Client: Which surface of the target does this minibinder cover? The target is a bacterial DUF3800 domain-containing protein.

Target sequence: MWYLYLDESGDLGFDFVNKKPSRFFTISILALSSQSANKQLINAVKKTLKRKLNRKKNKKRFIHELKGSSTALEVKKYFYDQVKNIKFGIYSITLNKKRVFEQLTKEKDRVYNFIAKQVLDAIPFEKADETRIELIVDKSKGKMGARGFNEYIKKQLGARINPKTPLDIYHWDSQNTHGLQASDLFCWGIFQKYERRKEDWYKIYKDKTNFESLYLA

Starting binder: MTPEERREFYKDQIVDLSMSAVRKGEGFDAEDFERLVAELLRQTPGATEEEARRALREVFGDL

This is the structural model for those sequences.
Amino acid sequence: MWYLYLDESGDLGFDFVNKKPSRFFTISILALSSQSANKQLINAVKKTLKRKLNRKKNKKRFIHELKGSSTALEVKKYFYDQVKNIKFGIYSITLNKKRVFEQLTKEKDRVYNFIAKQVLDAIPFEKADETRIELIVDKSKGKMGARGFNEYIKKQLGARINPKTPLDIYHWDSQNTHGLQASDLFCWGIFQKYERRKEDWYKIYKDKTNFESLYLA
Amino acid sequence: MTPEERREFYKDQIVDLSMSAVRKGEGFDAEDFERLVAELLRQTPGATEEEARRALREVFGDL
């Protein structure tokens, strides 16, 4: 059974003249091929929230969610130490947004879907004796035509995977989904490497990056 | 599929092909568009030239 947590970092803004969009856009998938690994990952997020972010010593506000952009490196290390020996992989593509044809910048949802599909194509579904795939996407990061995404992905992956293998696509809130919170940490670390040339977090988990590509280099 | 679903599908295919056909430092010209039309027709049994060209115009506009 595959548990796939898809997240993105950066934006799909293309107005570099009048606005300050990110230069890059990263889609990453945190992939676990067992229920045991998925449960251990979820428990690591819960433990990190409880013991590192909500200890009640100097707490002004309760922290409901583990986020890459707001979690200190030492807290990320605490999380990673709990999962470093679990079987999982990180698959990602980072898009160089300045290389996208101007006419395609009007088709942001389709550009998103294309990059997501390219990441999914890198995951070795055939190498495991799996009977089900669950793809979980963070719905709180804007309204990327969820029905269009699901239909596109099912058509594209359906040509590649066993027709009898169920593919379920869920659009869930990251506050209620610990696997998405873990995915956010890794996605942010990859994005920071490209956008800001900051690798302090990335270097810790890079041995788990089973696939990483810069699209339109 | 409904006619609307077919149009959305062809637009998906045009965008996918365009993202794959990056030309290093060059613009996207009329010859590139003709290649996309030909490729969509080749990949999609039952698609017509009219449908392919309509989807291309909806994504790229007139050349």
């Amino acid at each position: 059974m595959w548990y796939l947590y898809l997240d993105e970092s950066g934006d799909l803004g293309f107005d570099f003249v009048n606005k300050k969009p990110s230069r890059f856009f990263t889609i990453s998938i945190l992939a676990l091929s067992s229920q045991s690994a998925n449960k251990q990952l979820i428990n690591a997020v819960k433990k990190t929230l409880k013991r590192k972010l909500n200890r009640k010593k100097n707490k002004k506000r309760f922290i409901h969610e583990l986020k890459g952009s707001s979690t200190a490196l030492e807290v990320k290390k605490y999380f990673y130490d709990q999962v470093k020996n679990i079987k999982f992989g990180i698959y990602s593509i980072t898009l160089n947004k300045k290389r996208v044809f101007e006419q395609l910048t009007k088709e942001k949802d389709r550009v998103y879907n294309f990059i997501a599909k390219q990441v999914l194509d890198a995951i070795p579904f055939e190498k495991a004796d799996e009977t089900r795939i669950e793809l979980i996407v963070d719905k709180s990061k804007g309204k990327m035509g969820a029905r269009g995404f699901n239909e596109y992905i099912k058509k594209q992956l359906g040509a590649r995977i066993n027709p009898k293998t169920p593919l379920d696509i869920y659009h869930w809130d990251s506050q209620n989904t610990h696997g998405l919170q873990a995915s956010d940490l890794f996605c942010w670390g990859i994005f920071q490497k490209y956008e800001r040339r900051k690798e302090d977090w990335y270097k810790i988990y890079k041995d788990k990056t089973n696939f990483e590509s810069l699209y339109l280099a | 599929m409904t006619p609307e679903e077919r149009r959305e599908f062809y637009k998906d295919q045009i965008v996918d092909l365009s993202m794959s056909a990056v030309r290093k430092g060059e613009g996207f010209d009329a010859e590139d568009f003709e290649r996309l039309v030909a490729e969509l027709l080749r990949q999609t049994p039952g698609a017509t030239e009219e449908e392919a060209r309509r989807a291309l115009r909806e994504v790229f506009g007139d050349l």

Consultant: Mainly through its first helix, it covers a hydrophobic patch around target Phe101, Leu104, Phe114 and Tyr215, extending to Arg110 and Tyr152. All structures and binding changes here are computed, not measured.

Client: For the first step, how does Glu8→Gln + Gly25→Tyr affect the favourability of binding?

Consultant: It is predicted to go down. Binder Glu8 trades its salt bridge to target Arg110 for a hydrogen bond, while Tyr25 gains contact with target Lys98. The lost charge may outweigh that gain.

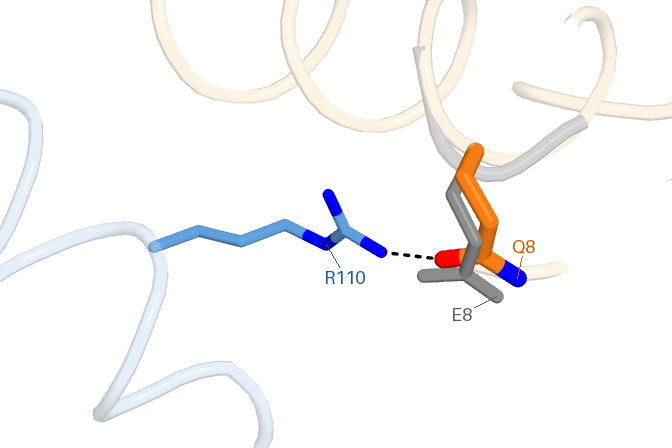
Glu8→Gln beside target Arg110, with the old side chain gray, the new one orange and target residues blue. Dashes in these pictures mark polar contacts in a single prediction; only those that persist from model to model count as bonds in the text.

Client: Real talk, is Asp12→Tyr + Ser20→Tyr bad news?

Consultant: Yes, predicted binding suffers badly. Tyr12 and Tyr20 form hydrogen bonds to target Asn113 and Gln118 respectively, but Asp12's salt bridge to target Arg110 disappears, as does binder Glu8's backbone hydrogen bond there. The new bonds seem poor compensation.

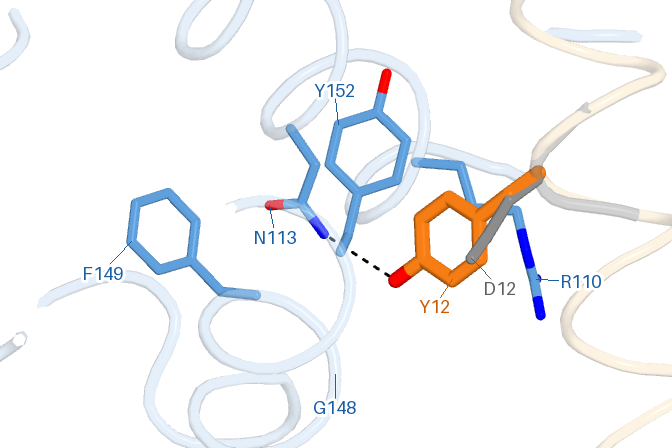
Asp12→Tyr among target Arg110, Asn113 and Tyr152.

Client: Does Phe28→Ser + Phe60→Ala improve binding, or is it a liability?

Consultant: It improves predicted binding and becomes the working design. Ser28 still meets target Phe101 and adds hydrogen bonding to Gln103, while Ala60 gives up target Leu104. Binder Val22 gains a backbone hydrogen bond to target Arg99, so the smaller residues may let the binder settle differently.

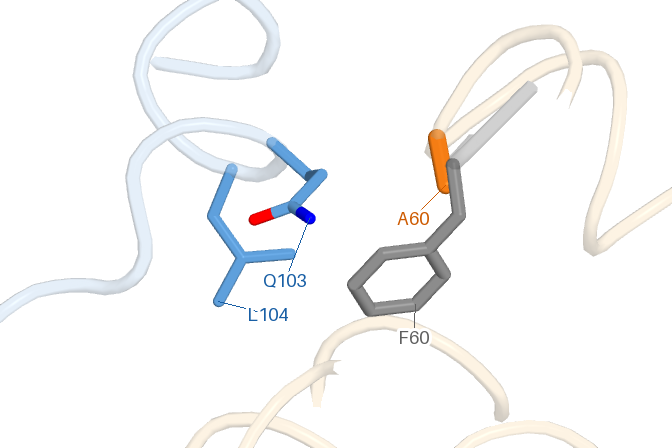
Phe60→Ala beside target Gln103 and Leu104.

Client: Could Asp16→Glu + Arg23→His boost affinity?

Consultant: No, it is expected to reduce it. The longer Glu16 keeps the hydrogen bond to target Tyr152 but stops nestling against it. His23 bonds to the backbone of target Leu216, yet binder Val22 and Ser28 both leave target Phe101, which may cost more.

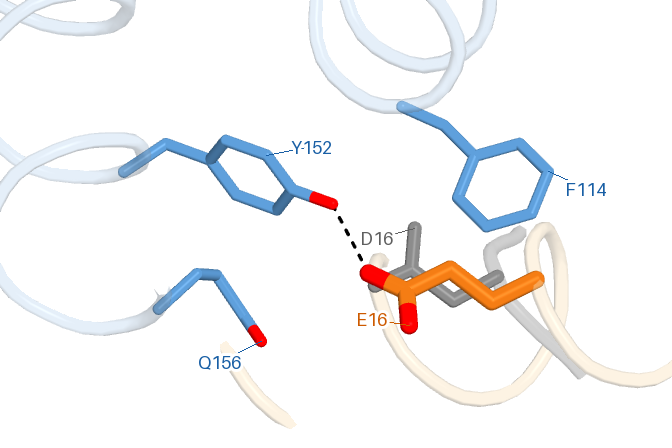
Asp16→Glu among target Phe114, Tyr152 and Gln156.

Client: Could you tell me whether Gln13→His + Val22→Glu is likely to hurt?

Consultant: Yes, it is predicted to hurt severely. Position 13 has little contact to lose, but Val22 rests against target Phe101 and Leu216, whereas Glu22 merely grazes Arg99 on the target, without the backbone hydrogen bond. A charge probably suits that greasy spot poorly.

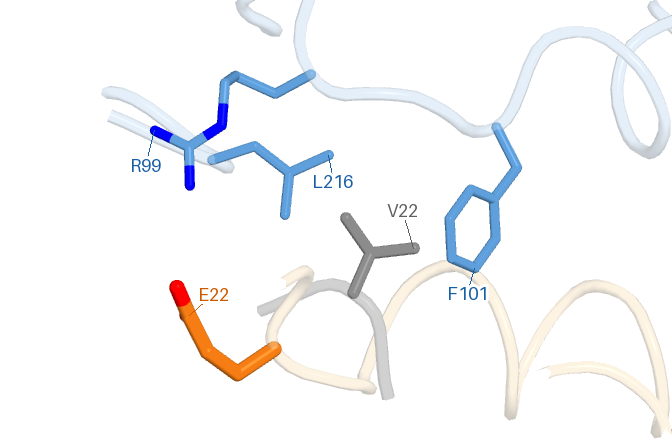
Val22→Glu near target Arg99, Phe101 and Leu216.

Client: Does Asp16→Met + Met19→Tyr bind more poorly than the working design, as my colleague thinks, or not?

Consultant: The prediction agrees with your colleague, by a wide margin. Met16 swaps the hydrogen bond to target Tyr152 for hydrophobic contacts, and Tyr19 leaves target Leu104, Phe114 and Tyr215 for Phe14, Leu95 and Val111. The whole binder shifts, suggesting that the original pair helps position it.

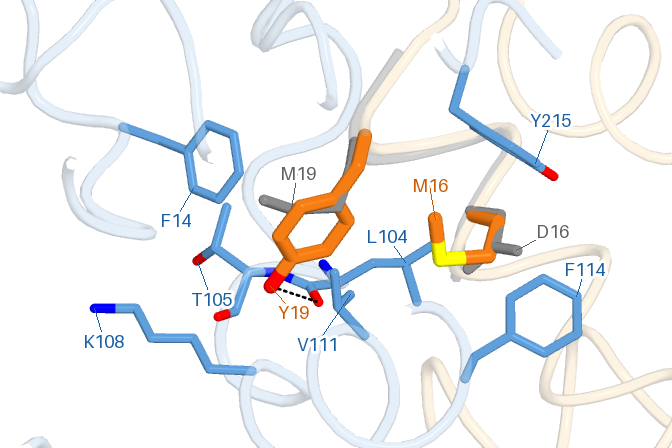
Asp16→Met + Met19→Tyr near target Phe14, Val111, Phe114 and Tyr215, with the old binder laid onto the new pose.

Client: What does Ser20→Ile + Ala60→Phe do to the favourability of binding?

Consultant: It goes up in the prediction, making this the working design. Ile20 leans on target Phe114, which serine hardly reaches, and the restored Phe60 spans target Phe101, Gln103 and Leu104. The added hydrophobic contact plausibly outweighs binder Ser28's lost hydrogen bonds to Gln103.

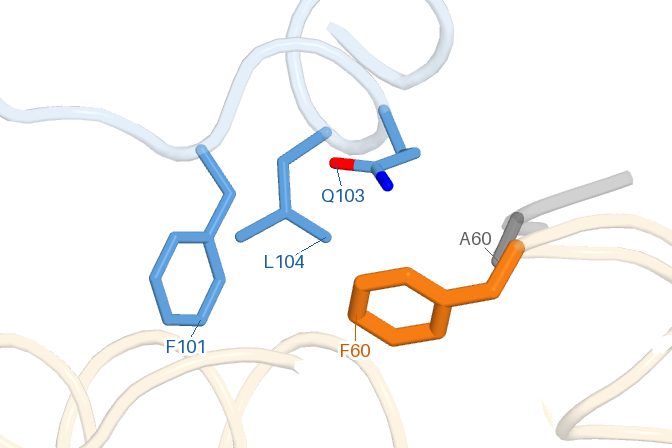
Ala60→Phe beside target Phe101, Gln103 and Leu104.

Client: Frankly, is Gly27→Phe + Glu58→Asn bad news?

Consultant: Yes, modelled binding suffers greatly. Position 58 stays at the fringe. Phe27 reaches target Phe101, but binder Val22 and Ser28 lose it, so the new ring may displace its neighbours or distort a loop that favours glycine.

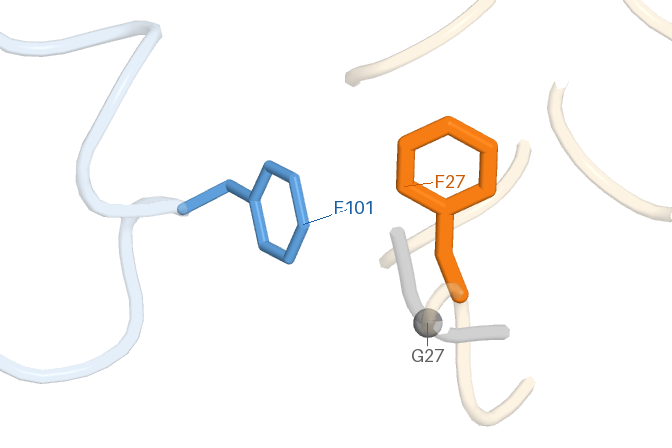
Gly27→Phe beside target Phe101.

Client: Is Ser28→Met + Phe33→Gly an improvement or a liability?

Consultant: A predicted improvement, and both mutations join the working design. Met28 touches target Phe101 as serine does, and binder Ser18 moves from target Leu104 to Phe101. Position 33 has no lasting target contact either way. Methionine may suit the aromatic ring better, but the contacts don't clearly explain this step.

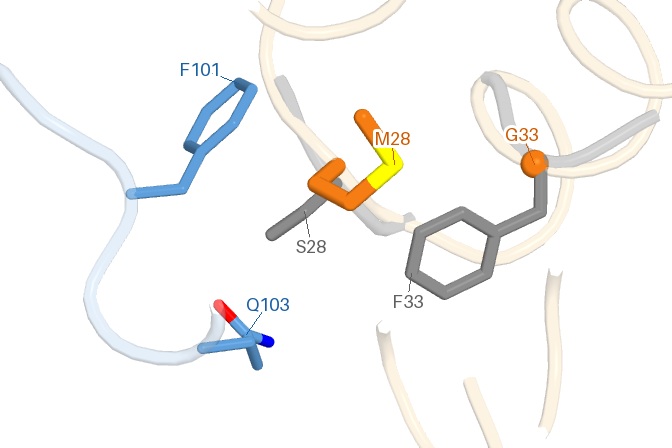
Ser28→Met + Phe33→Gly with target Phe101 and Gln103.

Client: Could Asp12→Glu + Val15→Tyr strengthen binding?

Consultant: No, it is expected to weaken it sharply. Beforehand, Asp12 pairs with target Arg110, and Val15 fits among target Leu104, Glu107 and Arg110. The variant cannot be placed reliably, so crowding by tyrosine is only a guess.

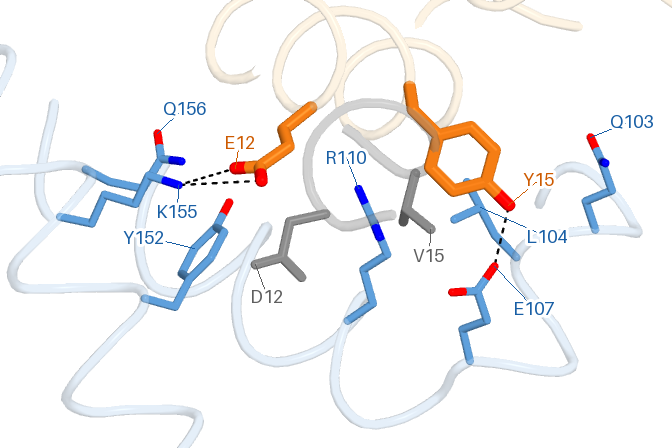
Asp12→Glu + Val15→Tyr with target Leu104, Glu107, Arg110 and Tyr152.

Client: Would you say Asp12→Trp + Gly27→Phe is likely to hurt the interaction?

Consultant: Yes, the predicted damage is large. Trp12 spreads across target Arg110, Glu151, Tyr152 and Lys155 but cannot form aspartate's salt bridge, while Phe27 meets target Gln103. Either mutation could be responsible, since both positions figure in earlier losses.

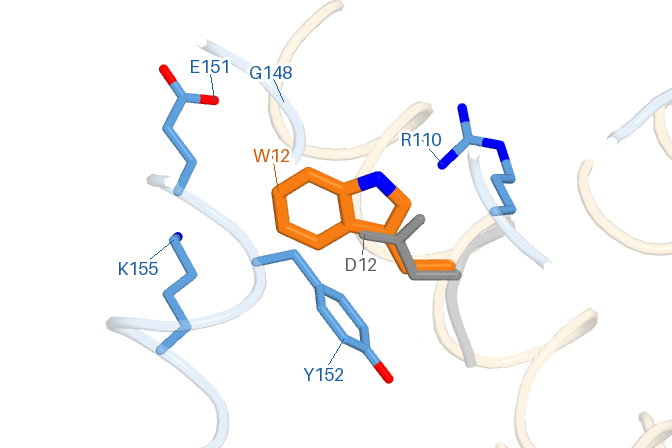
Asp12→Trp among target Arg110, Glu151, Tyr152 and Lys155.

Client: My colleague expects Ser18→His + Arg23→His to bind more poorly. What is your opinion?

Consultant: Predicted binding is comparable, so the working design stays. His18 adds contact with target Leu104, and His23 bonds to the backbone of target Leu216. Binder Met19 loses its backbone hydrogen bond to target Tyr215, and binder Phe60 leaves target Phe101, perhaps cancelling the gains.

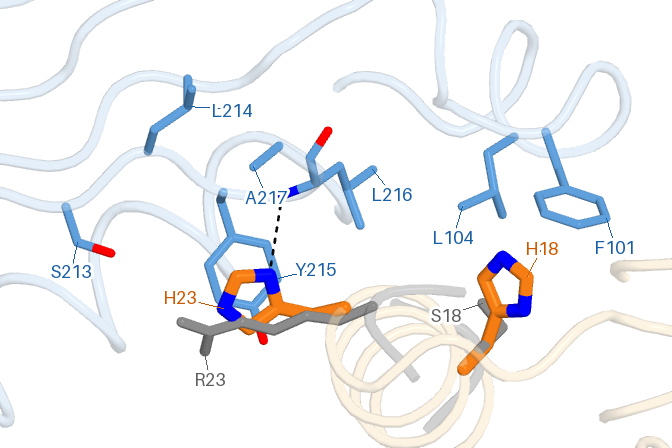
Ser18→His + Arg23→His with target Phe101, Leu104, Tyr215 and Leu216.

Client: How is the favourability of binding affected by Val22→Ala + Met28→Phe?

Consultant: It is essentially unaffected in the prediction, and neither mutation is kept. Ala22 preserves valine's contacts with target Arg99, Phe101 and Leu216, and Phe28 takes over methionine's contact with Phe101. Both seem adequate nonpolar substitutes.

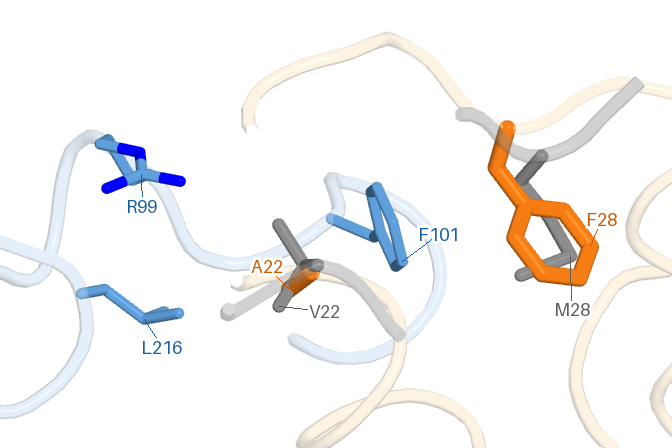
Val22→Ala + Met28→Phe near target Arg99, Phe101 and Leu216.

Client: Straight answer, is Ser18→Phe + Met28→Phe bad news?

Consultant: Yes, computed binding falls steeply. Phe18 adds contact with target Leu104, but binder Met19 loses that residue, and binder Val22 lets go of target Arg99 and Phe101. Since Phe28 is tolerated in the previous step, bulk at 18 is the likelier cause.

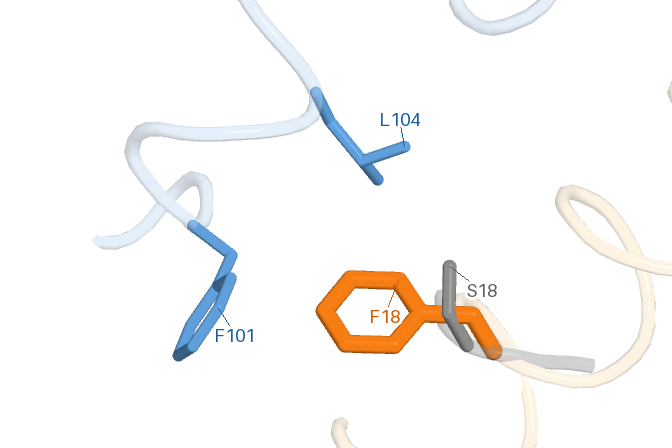
Ser18→Phe beside target Phe101 and Leu104.

Client: Does Val22→His + Met28→Phe help, or is it a liability?

Consultant: It's a predicted liability. Both new residues touch target Phe101, but His22 lacks valine's backbone hydrogen bond to target Arg99 and its contact with Leu216. Alanine does better alongside the same Phe28, so histidine is probably too large or polar here.

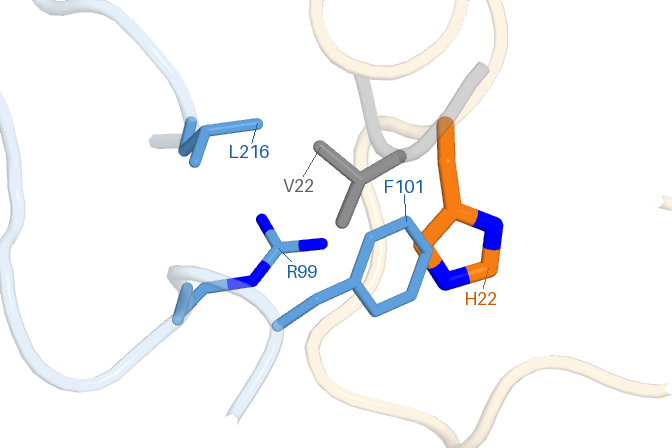
Val22→His near target Arg99, Phe101 and Leu216.

Client: Could Glu8→Gln + Val59→Tyr boost affinity?

Consultant: No, a large drop is predicted. Gln8 removes a charge that pairs with target Arg110, and tyrosine adds bulk where Val59 only skims target Gln103, Leu104, Lys106 and Glu107. No dependable binding position emerges, so the cause stays uncertain.

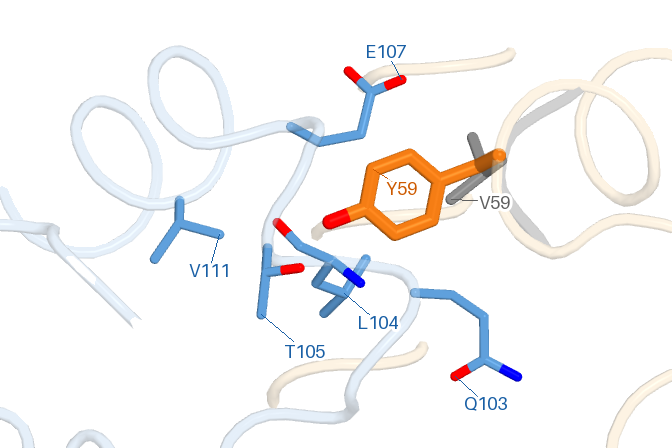
Val59→Tyr near target Gln103, Leu104 and Glu107, with the variant laid onto the earlier design's pose.

Client: Which design ranks highest overall?

Consultant: The working design, which differs from the start by Ser20→Ile + Phe28→Met + Phe33→Gly. It is predicted to bind far better, with a confidently modelled interface.

Final binder: MTPEERREFYKDQIVDLSMIAVRKGEGMDAEDGERLVAELLRQTPGATEEEARRALREVFGDL

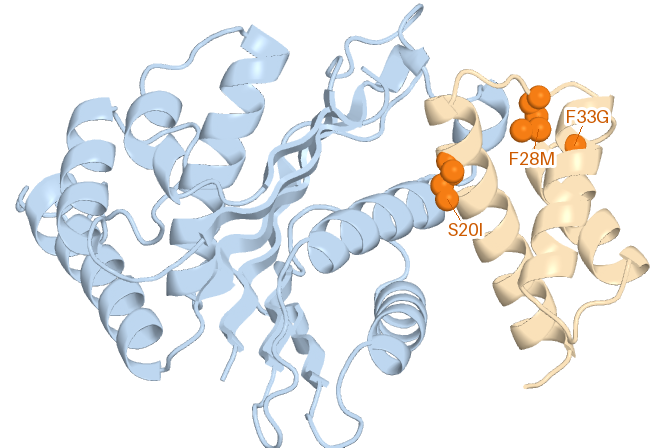
The final complex, with the target pale blue, the binder pale orange and side chains that differ from the start as orange spheres.

Client: So what does this target want from a binder?

Consultant: The predictions favour acidic Glu8 and Asp12 facing target Arg110, and Asp16 hydrogen-bonded to target Tyr152. They favour nonpolar binder residues across the hydrophobic patch: compact Val15 at target Leu104, Met19 and Ile20 at Phe114, valine or alanine at 22 between Phe101 and Leu216, and Met28 and Phe60 around Phe101.

They disfavour designs that remove those acids, put a charged or bulky residue at binder position 22, or place large aromatic rings at 12, 15, 18, 19 or 27. Because the mutations come in pairs, these assignments are inferences, but new contacts often fail to repay the loss of established ones.